Biochemist: The site on this histidine phosphatase family protein from Planctomycetota mixes lysines and arginines with hydrophobic side chains. How does a nanobody satisfy those charges while covering the greasy surface between them?

Target sequence: MIEVMLIRPGSTTFDEEGRIKGALDIPLSLQGEAQSAALAEELASQQLDCLYVAPCDSAAQSASKISKLNGCRTKVLECLRNVDHGLWQGKLVADVKRCQPKVYRQFQEHPTDVCPPEGETVKEAYERITSAIERIRRKHRGGRIGMLVPQPMNAVVRVALVGGSLGDLWQSELDFGTFEVLKVSADTAAPVSELSSLPS

Starting nanobody: EVQLVESGGGLVQPGGSLRLSCAASGFTISDYDMAWFRQAPGKEREFVAESLDEGFILYGASVVGRFTMSRDDSKNTVYLQMNSLRAEDTAVYYCAALALSSPSQDFDYWGQGTLVTVSS

The predicted pose of the binder on its target:
Amino acid sequence: MIEVMLIRPGSTTFDEEGRIKGALDIPLSLQGEAQSAALAEELASQQLDCLYVAPCDSAAQSASKISKLNGCRTKVLECLRNVDHGLWQGKLVADVKRCQPKVYRQFQEHPTDVCPPEGETVKEAYERITSAIERIRRKHRGGRIGMLVPQPMNAVVRVALVGGSLGDLWQSELDFGTFEVLKVSADTAAPVSELSSLPS
Amino acid sequence: EVQLVESGGGLVQPGGSLRLSCAASGFTISDYDMAWFRQAPGKEREFVAESLDEGFILYGASVVGRFTMSRDDSKNTVYLQMNSLRAEDTAVYYCAALALSSPSQDFDYWGQGTLVTVSS
């Protein structure tokens, strides 16, 4: 059994404007800085073997504040990079909903069936982290780690760790600069999920 | 006897590149978590890069995007390609190893280090 603190970085200006960030590398906003500082205070006394971090500025900035107070080592893991939304990146979510309502609803209800032009599917994002998650589970046998990942990749990582459904990827259950504690089996079998159950 | 021997350090100008090597003996690196650390004068040792195998590589935040770690299990050697070097990268660079079977979170074996100086 491994405990994973699944962490969402502080907000960026794109998040505050309701723009699709995807793989674009947008730094923390002023509000995001404050959210990350509060998060770092909350996590200061937690025992973490290490903090795995997505390779984007907002995640790196949030991780830096956490490690300064907690003392944990941070490790950037390239495969945690956000889902590449391709040509959607930079568009307002509200504009996609208004101008392309079928695409908006399809991504909301069946995100695995949607591939943004010049982007990647959520299934592809899931597939690129599966072996890394397996190795991390083995490395941290019985420990506690952090995983700091922006949305929607945060939801994909959650599914890879504990299974279940992605939910509405236009939204997030996890607020900016907050975390969820997951209890993850050390077993080698991937948990059952809508991503692991797709036909081969 | 386990030994790690770093090489490839030297003097380089800002913006330049260097490639470090770490030759391992006394064990097979395929069974080991291999890492690079660095220590600047008066500072604590800093994590640079780590490789559990050829496909699972992690980086410290200060070097990601500029440094690339690789390993060649057939030559029992790990490498660190350092690009876009800055004065802040000046340090002694150490190779480290920990058996994948070990329950420890701390690296057991360390090389003697190789000095990298970034100066104009």

Structural biologist: That depends on which side chain goes where. The structures and binding outcomes here are all computed predictions, not measurements. Nanobody numbering is sequential along the chain, and every mutation is in the nanobody.

Biochemist: The first candidate carries E50Q, L58F and Q105L. What do the original residues touch?

Structural biologist: In CDR2, Glu50 forms salt bridges with target Lys75 and Lys139, and Leu58 rests against target Tyr52, Lys75 and Leu77. In CDR3, Gln105 hydrogen-bonds to that Lys139's backbone. Computed binding falls sharply, and no reliable complex emerges. Lost charge pairing or added bulk could be responsible.

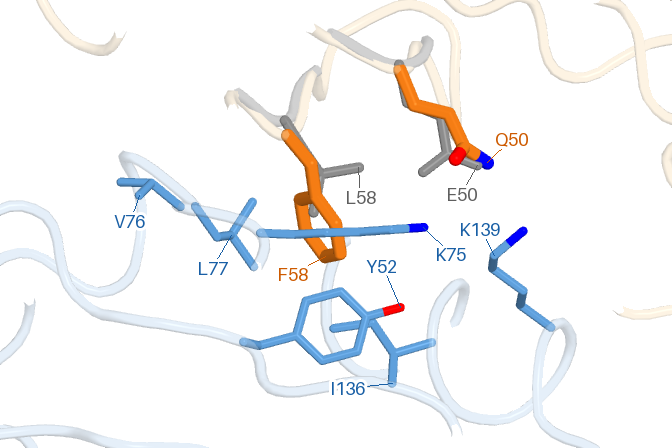
L58F and E50Q overlaid on the earlier pose near target Tyr52, Lys75 and Lys139, with old side chains gray, new ones orange and target residues blue. In every panel, a dashed line is a polar contact in that particular model; the text follows the consensus of the predictions, so the two can differ.

Biochemist: What about L58E, Y59L and P103E?

Structural biologist: Beside Leu58, Tyr59 makes a backbone-to-backbone hydrogen bond with target Val76; Pro103 in CDR3 has no lasting partner. This is a poorer predicted binder. Leu59 keeps the backbone bond, Glu103 grazes target Arg141, and Glu58 pairs with both target lysines but leaves Tyr52. The new salt bridges apparently don't repay the changes.

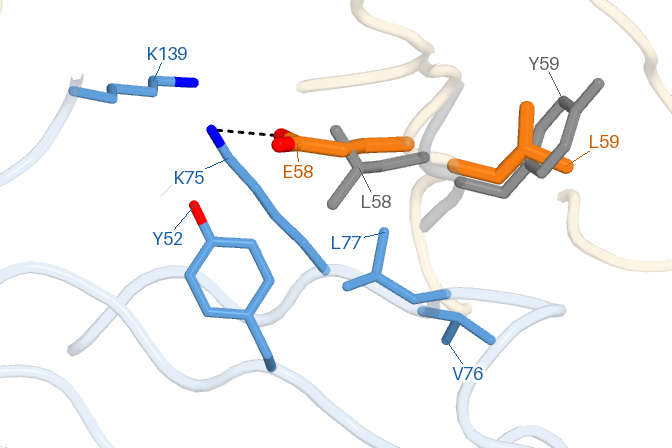
L58E and Y59L near target Lys75, Val76 and Lys139.

Biochemist: And E50A, L58V and Q105E?

Structural biologist: These replace the lysine-bridging glutamate, the packing leucine and the hydrogen-bonding glutamine. Predicted affinity decreases greatly, and the nanobody's placement becomes uncertain. Alanine cannot pair with lysine, though any of the three may contribute.

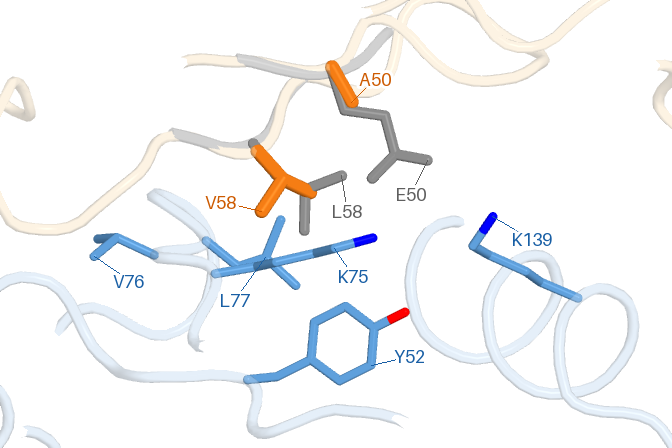
L58V and E50A overlaid on the earlier pose near target Lys75, Leu77 and Lys139.

Biochemist: What does L58E do alone?

Structural biologist: It replaces the leucine lying against target Tyr52, Lys75 and Leu77, and is expected to hurt. Glu58 keeps those neighbors and adds a salt bridge to Lys75, while nanobody Asp53 now packs against target Arg135. Stripping water from a carboxylate in this partly hydrophobic spot probably costs more than the bridge returns.

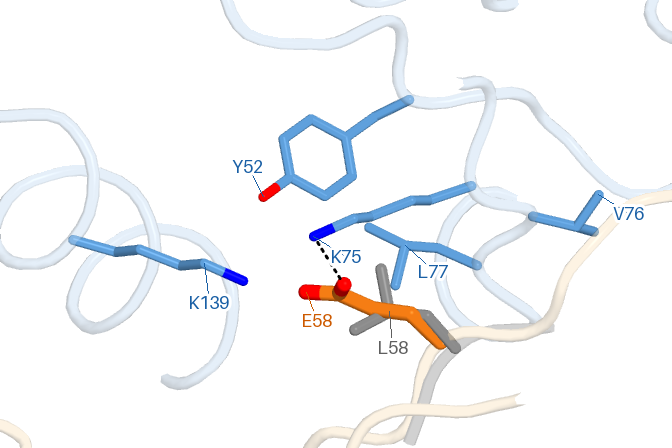
L58E beside target Tyr52, Lys75 and Leu77.

Biochemist: Suppose we combine F56W, L58W and Y59D.

Structural biologist: Phe56 in CDR2 covers target Leu77, Ala132 and Arg135, next to Leu58's patch and Tyr59's backbone bond. The candidate is expected to be a much weaker binder, with no dependable docking. Two tryptophans may overcrowd the surface.

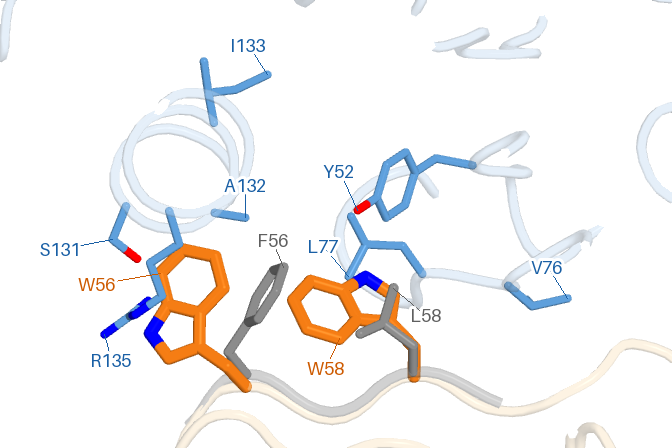
F56W and L58W overlaid on the earlier pose near target Leu77, Ala132 and Arg135.

Biochemist: How about D33K, Y59S and Q105R?

Structural biologist: Asp33 in CDR1 forms a salt bridge with target Lys139, while Tyr59 and Gln105 bond to the target's backbone. Computed binding goes far down, leaving no trustworthy arrangement. Two new positive charges near Lys139 plausibly repel it.

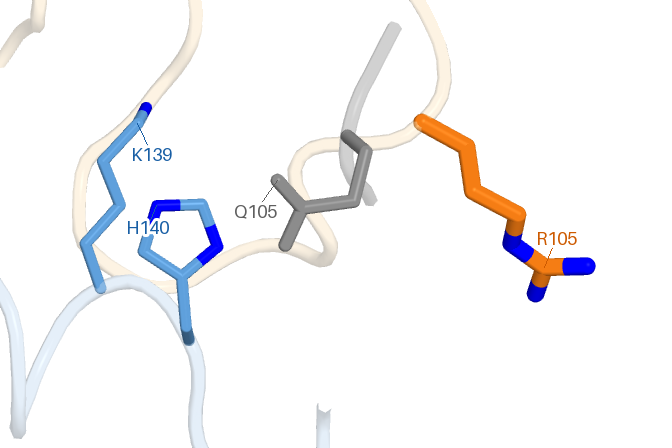
Q105R overlaid on the earlier pose beside target Lys139 and His140.

Biochemist: And D108T?

Structural biologist: Asp108 in CDR3 has no persistent contact with the target. The mutation is expected to help, and this becomes the best design so far. Thr108 has no steady partner either, so contacts don't explain the gain.

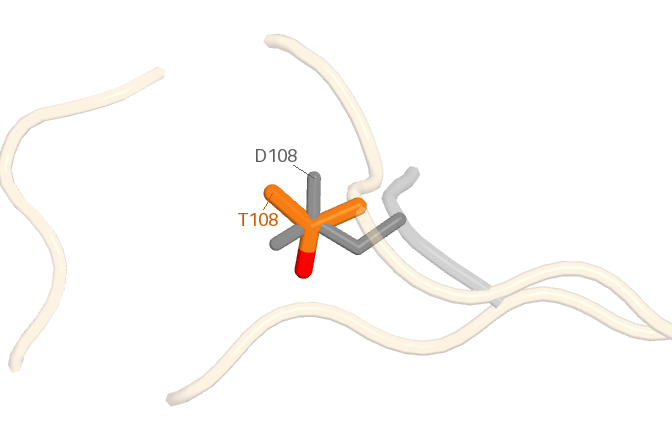
D108T, with no target residue close enough to draw.

Biochemist: With Thr108 carried forward, what do D33E, E50Y and L58Q do?

Structural biologist: They alter both acids that hold target Lys139, plus the leucine against target Leu77. The result is a far poorer predicted binder with no settled position. Glu33 retains the charge, but presumably cannot make up for the other changes, or is itself too long.

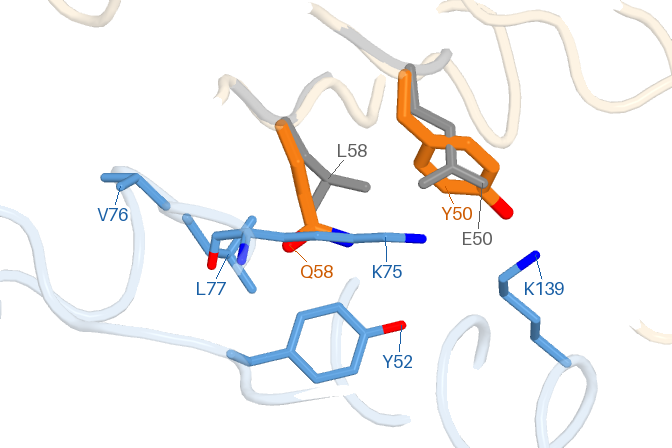
L58Q and E50Y overlaid on the earlier pose near target Lys75, Leu77 and Lys139.

Biochemist: What about D33G with E50R?

Structural biologist: Asp33 and Glu50 supply the salt bridges to the two target lysines. Predicted affinity drops steeply, and no convincing complex forms. Removing both acids and pointing an arginine at lysines likely turns attraction into repulsion.

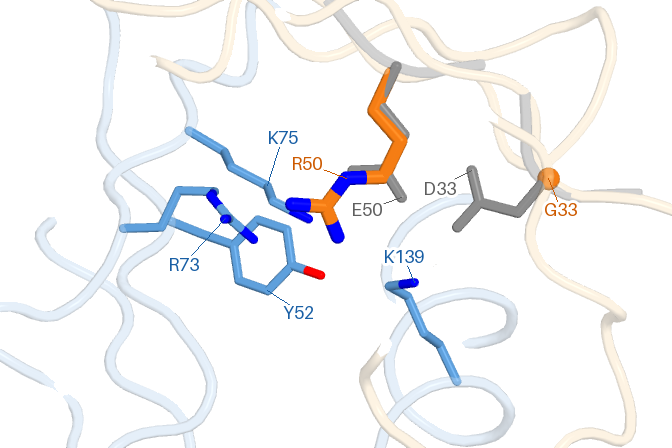
E50R and D33G overlaid on the earlier pose near target Lys75 and Lys139.

Biochemist: And L58W by itself?

Structural biologist: Leu58 still sits against target Tyr52, Lys75 and Leu77. This is expected to hurt badly, and the binding mode becomes unclear. One mutation suffices here, suggesting too little room for an indole ring.

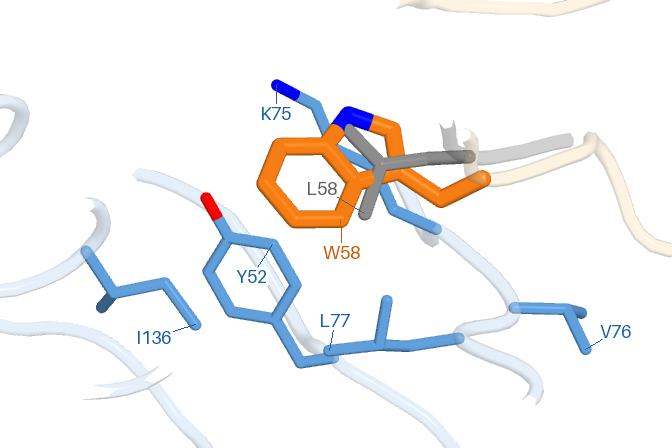
L58W overlaid on the earlier pose near target Tyr52, Lys75 and Leu77.

Biochemist: How does E50W with Y59M fare?

Structural biologist: Glu50 bridges the target lysines, and Tyr59 bonds to target Val76. Computed binding goes down heavily, without a credible placement. Methionine can still offer a backbone bond, so I suspect the bulky, uncharged Trp50 more.

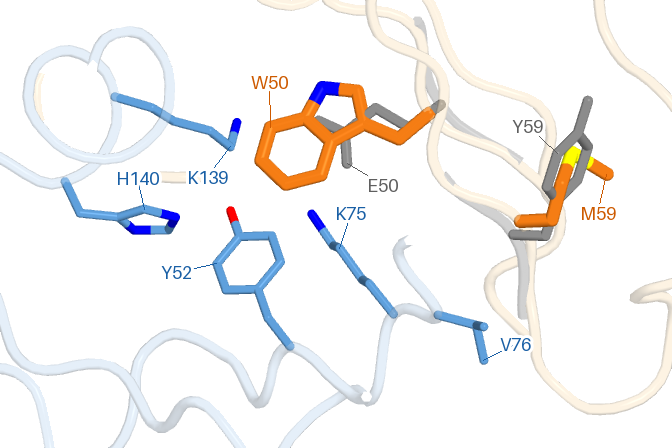
E50W and Y59M overlaid on the earlier pose near target Lys75, Val76 and Lys139.

Biochemist: What if G55D accompanies L58E?

Structural biologist: Gly55 in CDR2 makes no regular target contact, whereas Leu58 has its three packing partners. The pair gives a much poorer predicted binder. Asp55 finds no partner, Glu58 bridges to target Lys75 but leaves Tyr52, and nanobody Gln105 loses a hydrogen bond to target His140. The drop exceeds that of L58E alone on the starting design, so losing glycine's flexibility may add strain.

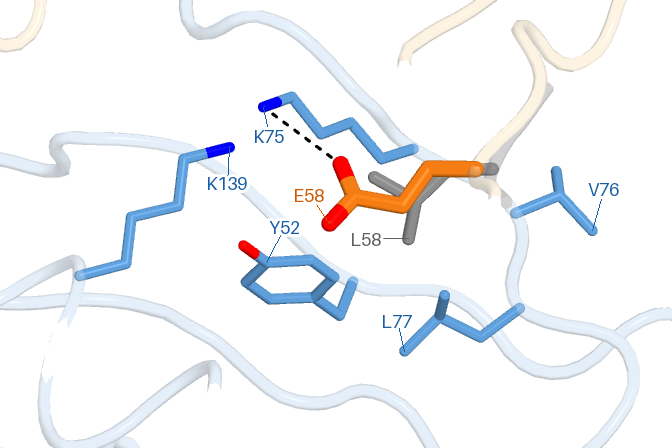
L58E near target Tyr52, Lys75 and Leu77.

Biochemist: Consider D33V, F56V and A58 in place of leucine, that is, L58A.

Structural biologist: Asp33 pairs with target Lys139, Phe56 covers target Leu77, Ala132, Arg135 and Ile136, and Leu58 meets target Tyr52, Lys75 and Leu77. Predicted affinity increases greatly, making this the best design so far. Val33 only brushes Lys139, Val56 touches target Ser131 and Ala132, and Ala58 touches Lys75 and Leu77. Nanobody Glu50 now packs against Lys75, and nanobody Asp53 hydrogen-bonds to Ser131. Smaller side chains may let CDR2 settle better, but this candidate cannot apportion the credit.

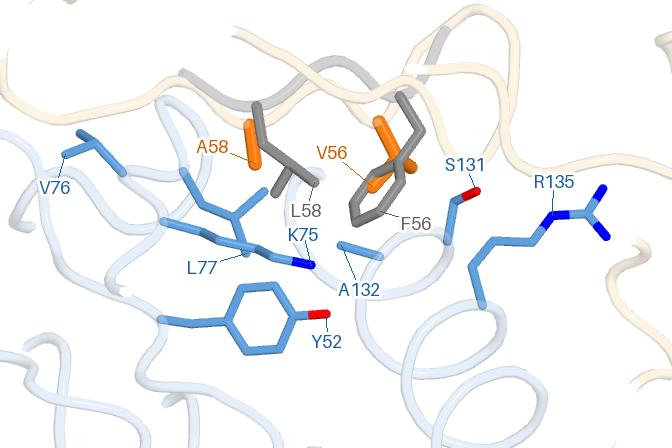
F56V and L58A near target Lys75, Leu77, Ser131 and Ala132.

Biochemist: From there, what about V33D and V56F?

Structural biologist: Val33 hardly reaches target Lys139, and Val56 lies on target Ser131 and Ala132. Restoring the original residues is expected to give a stronger binder, now the best design so far. Asp33 regains its salt bridge, and Phe56 spans target Tyr52, Leu77, Ala132, Arg135 and Ile136. Nanobody Gln105 gains a hydrogen bond to Lys139, while Asp53 loses its bond to Ser131. Only L58A separates this from the D108T design, so alanine earns that gain, perhaps by relieving crowding.

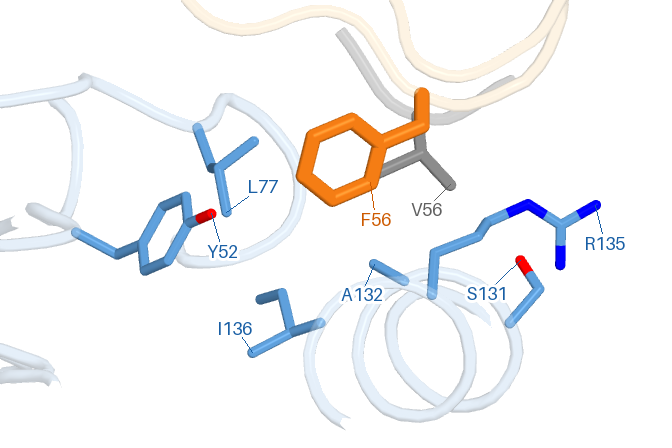
V56F among target Tyr52, Leu77, Ala132, Arg135 and Ile136.

Biochemist: And D33Q, F56K and A58M?

Structural biologist: Asp33 holds target Lys139, Phe56 fills its broad patch, and Ala58 touches target Leu77. Computed binding plunges, and the complex is poorly defined. A lost salt bridge, a lysine near target Arg135 and renewed bulk at 58 could each contribute.

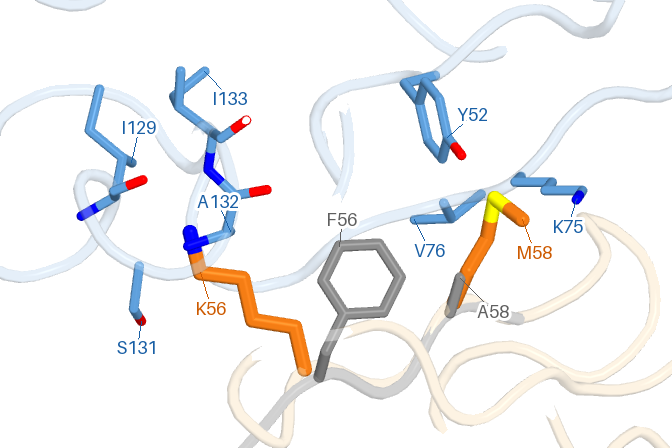
F56K and A58M overlaid on the earlier pose near target Tyr52, Lys75 and Ala132.

Biochemist: Which design comes out best overall?

Structural biologist: The one with L58A and D108T, a far better predicted binder than the start, with a confidently modelled interface.

Final nanobody: EVQLVESGGGLVQPGGSLRLSCAASGFTISDYDMAWFRQAPGKEREFVAESLDEGFIAYGASVVGRFTMSRDDSKNTVYLQMNSLRAEDTAVYYCAALALSSPSQDFTYWGQGTLVTVSS

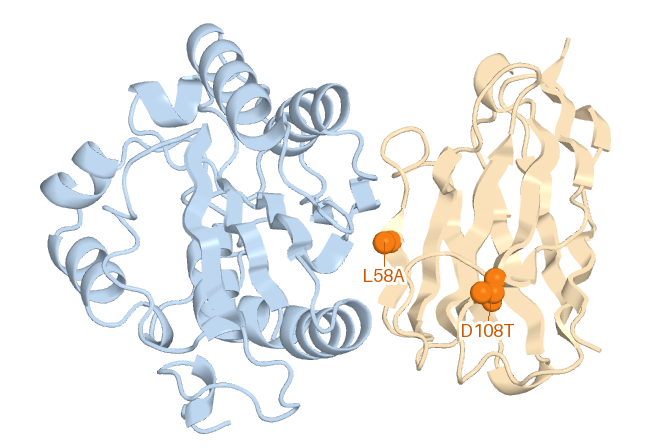
The final complex, target pale blue and nanobody pale orange, with side chains differing from the start as orange spheres.

Biochemist: So what does this target want?

Structural biologist: The predictions favor acids facing its positive charges: nanobody Glu50 against Lys75 and Lys139, Asp33 against Lys139, and Asp53 against Arg135. Every candidate lacking Glu50 fares much worse, though each has other mutations, and Asp33 can be lost without collapse. They favor an aromatic Phe56 over the target's hydrophobic patch, a small Ala58 beside it, and, for unclear reasons, Thr108.

Nanobody Tyr59's backbone bond to target Val76 and Gln105's bonds to target Lys139 complete the polar contacts, while framework Phe37, Phe47 and Val64 pack along target Arg73, Lys75 and Val76. The predictions argue against tryptophan or glutamate at 58 and, less directly, against new positive charges facing this basic site.